The binder covers a stretch of β-sheet on an ACT domain-containing protein, running along the target's C-terminal strand and reaching across the face of its neighbours. Nothing here has been made or tested: structures and binding effects alike are predictions.

Target sequence: MADGVLPPAGPARRTFLIEAHPRGDAVLRVLGPFAVQGADIVTIESEQTPARTSIRIEAAGLDAGVAQQLARRLRALPVVIGVGLGWRALA

Starting minibinder, 64 residues: MLKITDENGNEYEARPVSPRDDREYLARSVVDGREYYALVLRRTPDLIELELFAVDNIELFILR

A model of the two together, with the target as the first chain:
């Protein structure tokens, strides 16, 4: 009777925190896997220093497994130093 | 210090990264002491919504 499929809980957002080597094309290289996945990118923020390019991407419409696979693909990029994928919490 | 409960029921004690910024926290698991980076998404009088991040080096990801 309960069919196990509920309406989506609004536009679910997942935040990817990405630290990359400070190359001029780091953002472009990082965006590639999102484009291949067809992810709905909601925001992109980046900041470049001589030591790092820090990128924050919020994407909507990804279930948890797809988001984790995308994080693994990002970690495999040579330009990427580290990736954090967020999950929800309350206080 | 915040008491945080994640979507899986795990509990954390969290302290601000900076005294001037209440958006970033370091959250420590009450079970095993592991630290996670935490960002505030939304603050209301009754509830704080956050995201936690498992990262290899938390200092890489601190926004400031």
């Amino acid at each position: 009777m309960a069919d196990g499929v509920l309406p989506p809980a609004g536009p679910a957002r997942r935040t990817f925190l990405i630290e990359a080597h400070p190359r001029g094309d780091a953002v472009l290289r990082v965006l590639g896997p999102f484009a291949v996945q067809g992810a709905d990118i909601v925001t992109i923020e980046s900041e470049q220093t001589p030591a790092r390019t820090s990128i924050r991407i919020e994407a909507a419409g990804l279930d948890a497994g797809v988001a984790q696979q995308l994080a693994r693909r990002l970690r495999a990029l040579p330009v990427v130093i580290g990736v954090g994928l967020g999950w929800r919490a309350l206080a | 210090m915040l008491k945080i409960t994640d979507e899986n029921g795990n509990e954390y004690e969290a302290r601000p990264v900076s005294p001037r910024d209440d958006r970033e926290y370091l959250a420590r698991s009450v079970v095993d002491g592991r630290e996670y980076y935490a960002l505030v998404l939304r603050r209301t009088p009754d509830l704080i919504e956050l995201e936690l991040f498992a990262v290899d080096n938390i200092e890489l990801f601190i926004l400031r």

At the start, binder I48, L50 and L52 form backbone hydrogen bonds with target A91, A89 and W87. Binder F53 lies on the sheet, and the helix residues L60 and F61 cover the area around target E19. Each round mutates the working design, meaning the best so far, and mutations carry forward only when they improve on it.

## Round 1: L47I and E49S

In the prediction, L47I with E49S seems to diminish affinity sharply. Both original side chains rest against target L90, and the variant has no reliable binding pose. Reshaping one and shortening the other may leave that leucine poorly covered.

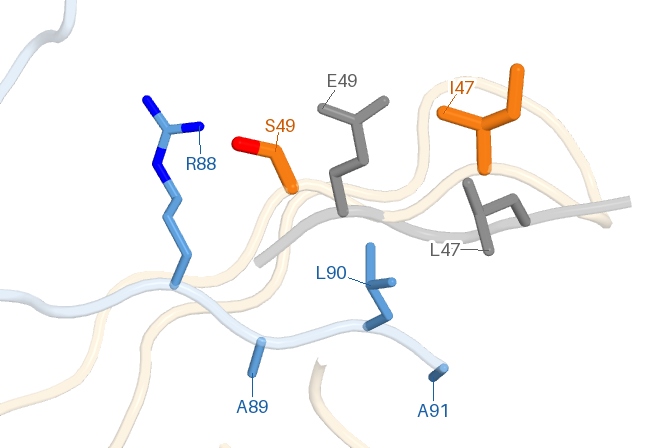
L47I and E49S overlaid on the earlier pose near target R88 to A91, with old side chains gray, new ones orange and target residues blue. Here and below, any dashes link polar atoms that lie close in one sampled model; some don't hold up in repeat predictions, and the text doesn't count them.

## Round 2: L50E and V55P

Summary for L50E with V55P: a large predicted setback. Binder L50 pairs with target A89 and touches L90, while binder V55 only grazes target G84. No convincing complex emerges. Glutamate brings charge to a nonpolar spot and proline removes a strand's backbone NH, so either could be responsible.

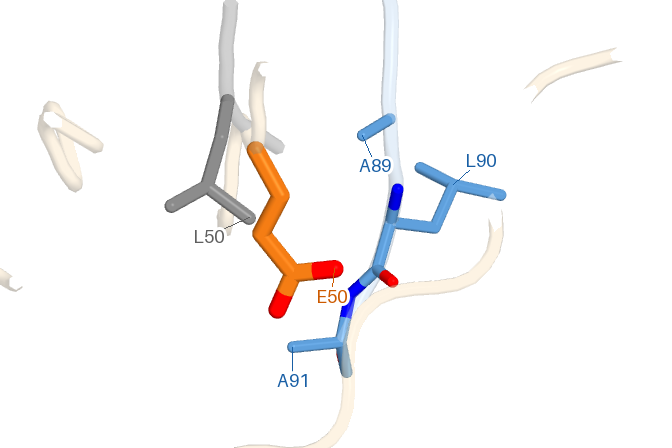
L50E overlaid on the earlier pose beside target A89, L90 and A91.

## Round 3: L41D and E49Y

The computed binding outcome for L41D with E49Y, against the working design, is a heavy loss. Binder L41 leans on target R88, and binder E49 on target L90. The variant cannot be placed with confidence. Aspartate might look like a partner for arginine, but it sacrifices leucine's nonpolar surface, which may matter more.

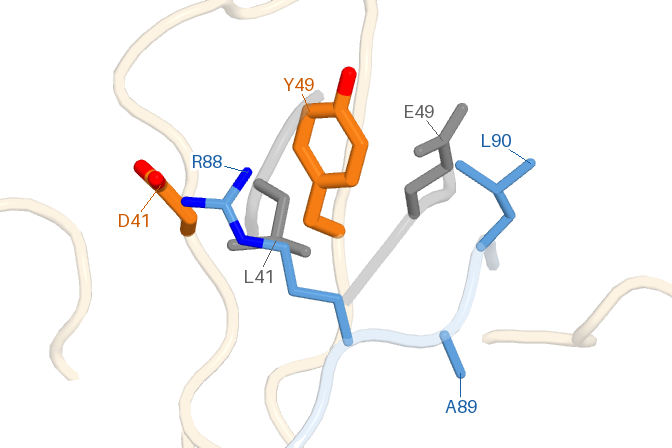
L41D and E49Y beside target R88, A89 and L90.

## Round 4: I48Y and F61Y

After I48Y and F61Y, the binder is expected to lose much of its affinity. Binder I48 pairs with target A91, and binder F61 sits among target L17, E19, G82 and V83. The variant's pose is uncertain. Possibly the ring is too bulky at 48, or the hydroxyl lacks a partner at 61.

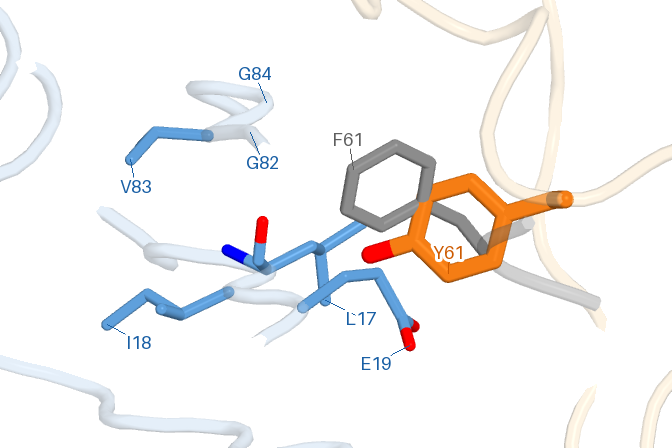
F61Y among target L17, E19, G82 and V83.

## Round 5: Y12G and L60V

Y12G with L60V seems to weaken modelled binding greatly, leaving no dependable pose. Binder Y12 hardly reaches target W87, but glycine could destabilize the binder's own strand. Binder L60 contacts target E19, R52 and I81, and valine has less reach and suits a helix less well.

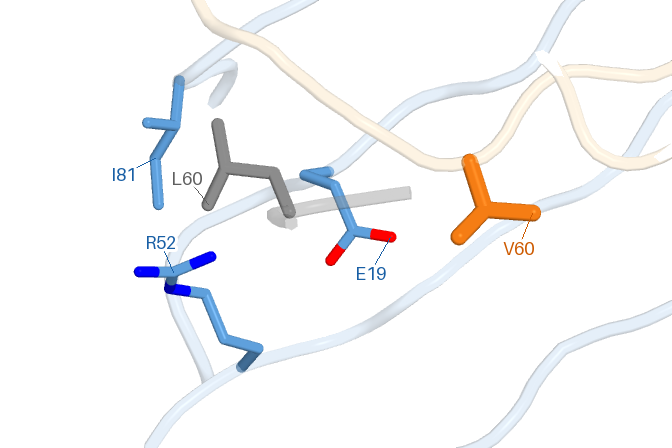
L60V overlaid on the earlier pose near target E19, R52 and I81.

## Round 6: L2R and E51D

L2R with E51D amounts to a major predicted setback. Binder L2 touches target A91, while binder E51 hydrogen-bonds to target T15 and lies against G86 and R88. With no trustworthy pose, I can only infer that aspartate falls short of the threonine, or that arginine suits the alanine contact poorly.

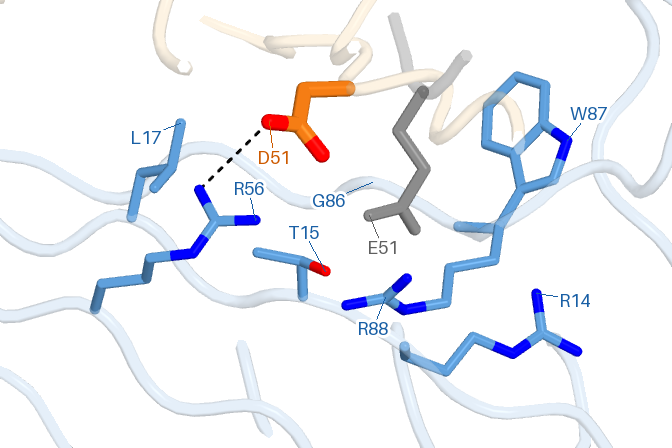
E51D near target T15, R56, G86 and R88.

## Round 7: L50V and L52I

Compared with the working design, the predicted outcome for L50V with L52I is a gain, and both carry forward. The backbone bonds to target A89 and W87 persist. Binder V50 packs against target A89 instead of L90, and binder I52 keeps the contacts with target W87 and A89.

Farther along, binder D56 gains a backbone bond to target V83 and touches R75. Binder E7 lets go of target W87 and R88, and binder E51 nears the like-charged target E58. Valine and isoleucine are β-branched and favor strands, so together they may steady the pairing edge.

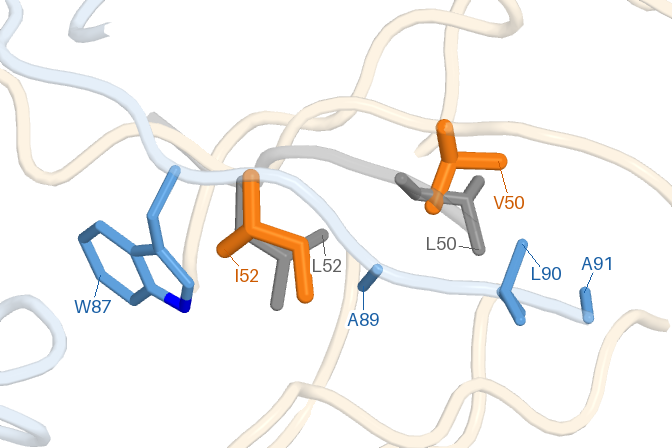
L50V and L52I alongside target W87, A89 and L90.

## Round 8: N10R and Y36F

After N10R and Y36F, the binder shows a computed gain in affinity, and both are kept. Binder N10 and Y36 both touch target V5, with the tyrosine also hydrogen-bonding to its backbone. Afterwards, R10 has no steady partner and F36 retains only target W87. Binder D56 trades target R75 for G82. Phenylalanine is a sensible neighbour for tryptophan, but these contacts don't explain the gain.

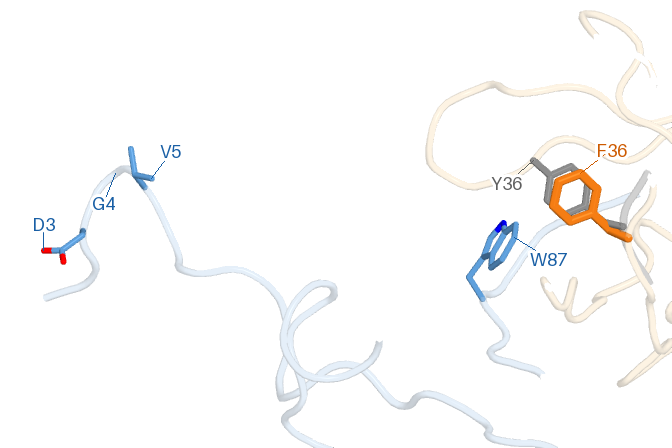
Y36F near target V5 and W87.

## Round 9: K3D and L47V

K3D with L47V appears to diminish predicted affinity. Binder position 3 only brushes target L90 and A91 with either side chain. Binder V47 settles against target L90 more than the leucine does, and binder E51 adds target G86 and W87, but binder V50 loses its packing on target A89. The strand may be seated less favorably.

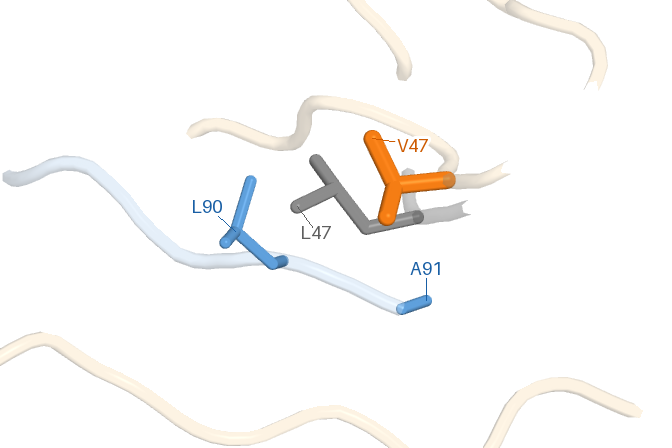
L47V beside target L90 and A91.

## Round 10: T5I and I48W

Summary for T5I with I48W: a severe setback in modelled binding. Binder T5 and I48 hold the target's tail through backbone bonds to L90 and A91, and the variant finds no clear docking position. As with the earlier tyrosine, an aromatic at 48 may be too large, though neither is tried alone.

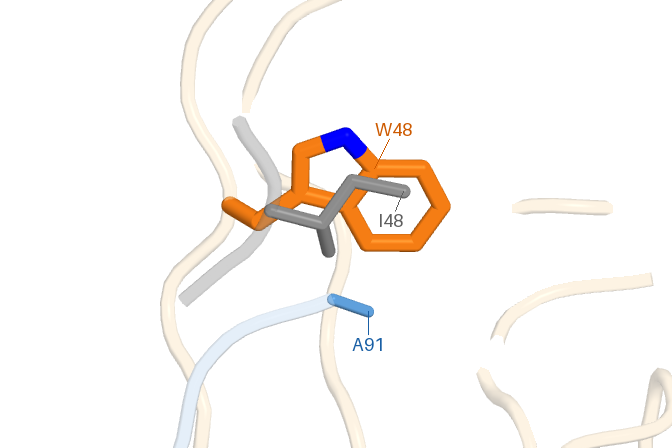
I48W overlaid on the earlier pose beside target A91.

## Round 11: V55L and R64Y

For V55L with R64Y, the expected binding outcome is a loss. Leucine touches target G84 just as valine does. Binder R64, however, forms a salt bridge with target E19, and tyrosine makes no lasting contact in its place. Binder L60 also leaves that glutamate, amid other packing shifts. The missing charge pair is a plausible cause.

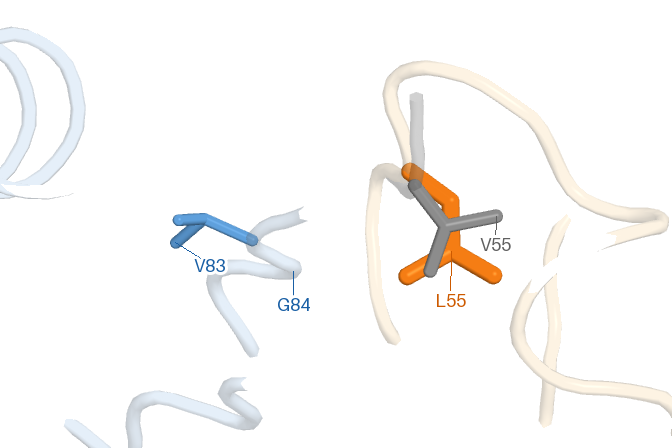
V55L next to target V83 and G84.

## Round 12: F36Y and V50F

After F36Y and V50F, predicted affinity falls below that of the working design. Binder Y36 still meets target W87, and binder F50 still pairs with and touches target A89. Nearby, binder L2 and I48 lose their packing on target A91 as binder I4 moves in, suggesting that the larger ring at 50 disturbs the fit around the tail.

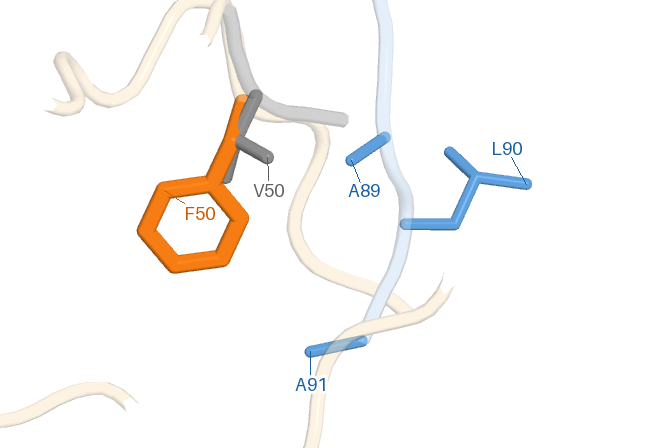
V50F beside target A89, L90 and A91.

## Round 13: E49R and F61Y

E49R with F61Y seems to cut computed affinity drastically. No credible pose remains to show binder 49 on target L90 or binder 61 on the patch around target L17. This is another large loss involving F61Y, which hints that the hydroxyl is unwelcome, but every pair that alters E49 has fared as badly.

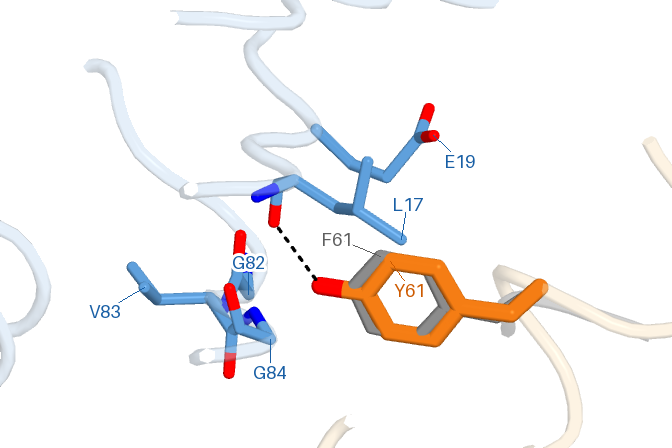
F61Y facing target L17, E19 and G82 to G84.

## Round 14: L2F and I52T

In short, L2F with I52T is a large predicted setback. Binder F2 keeps the contact with target A91. Binder T52 retains its backbone bond and packing with target W87 but loses A89. New salt bridges, from binder E7 and E49 to target R14 and R88, don't compensate. Threonine is also β-branched, so position 52 probably needs nonpolar bulk as well.

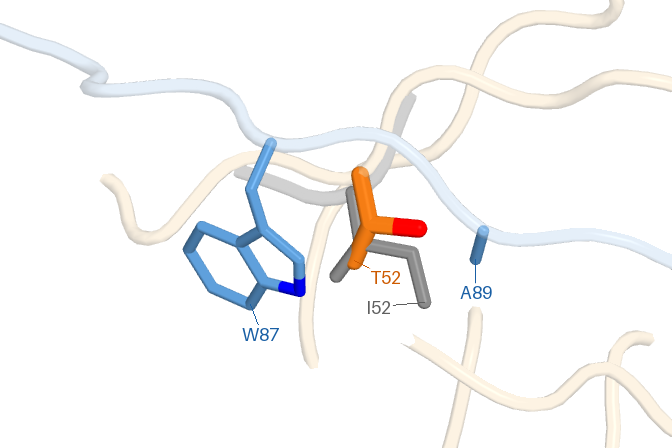
I52T beside target W87 and A89.

## Round 15: E51W and A54Y

The modelled outcome for E51W with A54Y is a steep loss against the working design. Binder E51 hydrogen-bonds to target T15 and forms salt bridges with target R56 and R88. Tryptophan spreads across target R13 to T15 and G86 to R88 but makes none of those polar links. Binder Y54 keeps alanine's backbone bond to target L85 while losing W87. Broader contact apparently cannot replace matched charge and close fit.

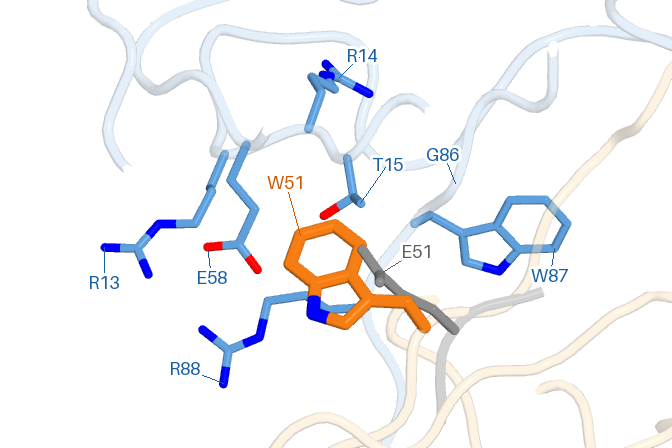
E51W among target R13, R14, T15, W87 and R88.

## Round 16: V50E and A54I

After V50E and A54I, the binder is expected to bind far more weakly. Binder V50 and A54 pair with target A89 and L85, with the alanine's methyl against target W87. The variant has no well-defined pose. Glutamate at 50 and a larger residue at 54 both echo earlier losses, so either may disrupt the pairing.

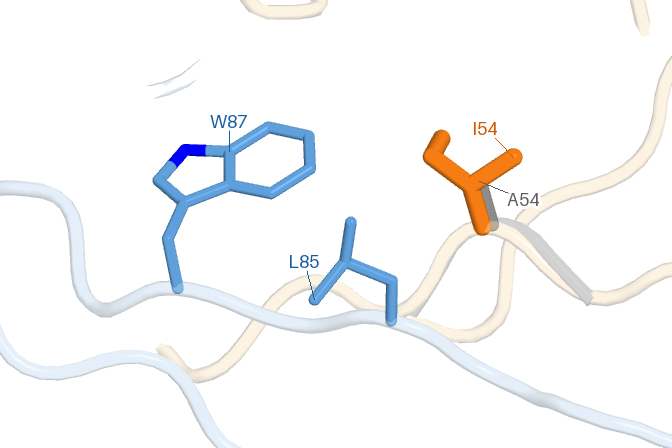
A54I near target L85 and W87.

## Round 17: K3D and E24K

K3D with E24K seems to enhance predicted affinity, and both join the working design. Binder position 3 still only skims target L90 and A91, and binder position 24 has no stable target contact before or after. The contacts don't explain this result, though charge interactions within the binder might. K3D also appears in round 9's loss, so it cannot take the credit alone.

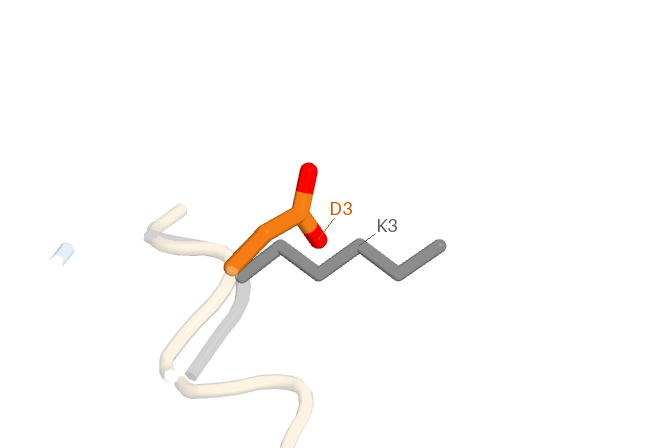
K3D on the binder, with no target residue close enough to draw.

## Round 18: T5I and Y12F

Summary for T5I with Y12F: a roughly neutral change in predicted binding, so neither is kept. Binder I5 preserves the backbone bond to target L90, which needs no particular side chain. Binder position 12 goes from grazing target W87 to resting on V5, while binder A54 loses its packing on target W87. This tolerance points suspicion toward I48W in round 10.

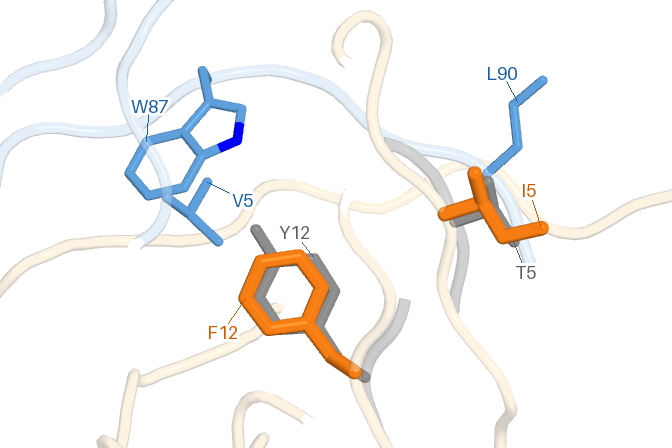
T5I and Y12F with target V5, W87 and L90.

## Round 19: E7V and L60Y

Relative to the working design, the computed outcome for E7V with L60Y is a large loss. Binder E7 scarcely contacts the target, whereas V7 gains a backbone bond and packing with target R88. Binder Y60 keeps target I81 and hydrogen-bonds through its backbone to target R52, but loses leucine's packing on E19 and R52. Binder D56 also slips off target G82. Poorer seating of the helix may outweigh the new loop contacts.

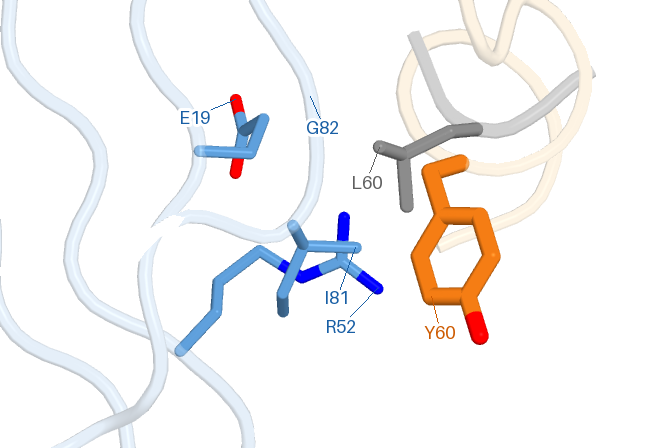
L60Y near target E19, R52, I81 and G82.

## The resulting design

The best design overall comes from round 17. It carries K3D, N10R, E24K, Y36F, L50V and L52I, and is predicted to bind far better than the start, with a confidently modelled interface.

Final sequence: MLDITDENGREYEARPVSPRDDRKYLARSVVDGREFYALVLRRTPDLIEVEIFAVDNIELFILR

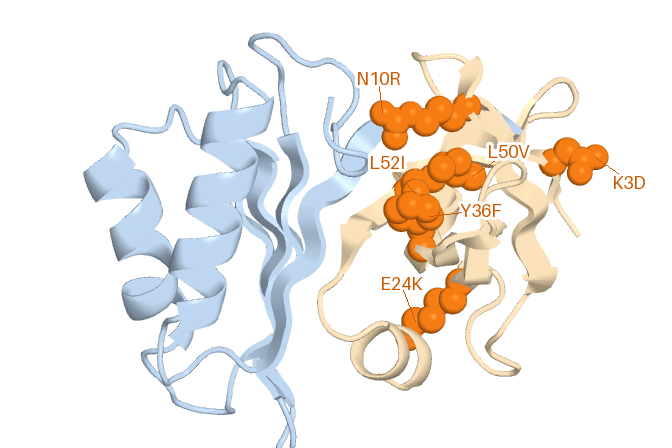
The final complex, with the target pale blue, the binder pale orange and side chains that differ from the start as orange spheres.

Because the mutations come in pairs, preferences at single positions are inferences. Above all, the predictions favor a binder strand that pairs with the target's C-terminal strand, joining binder 48, 50, 52, 54 and the adjoining D56 to target A91, A89, W87, L85 and V83. The favored side chains are compact and nonpolar: isoleucine at 48 and 52, valine at 50 and alanine at 54.

Around that strand, they favor hydrophobic cover, with binder F36 on target W87, binder L41 on target R88, binder F53 and F61 around target L17, and binder L60 on target I81. Matched charges complete the interface: binder E51 with target R56 and R88, binder D56 with target R75, and binder R64 with target E19.

The predictions argue against aromatics at binder 48 and 50, glutamate at 50, threonine at 52, extra bulk at 54, and the replacements tried for E49, E51, L60 and F61. They favor preserving the pairing, packing and salt bridges over enlarging side chains to reach more of the target.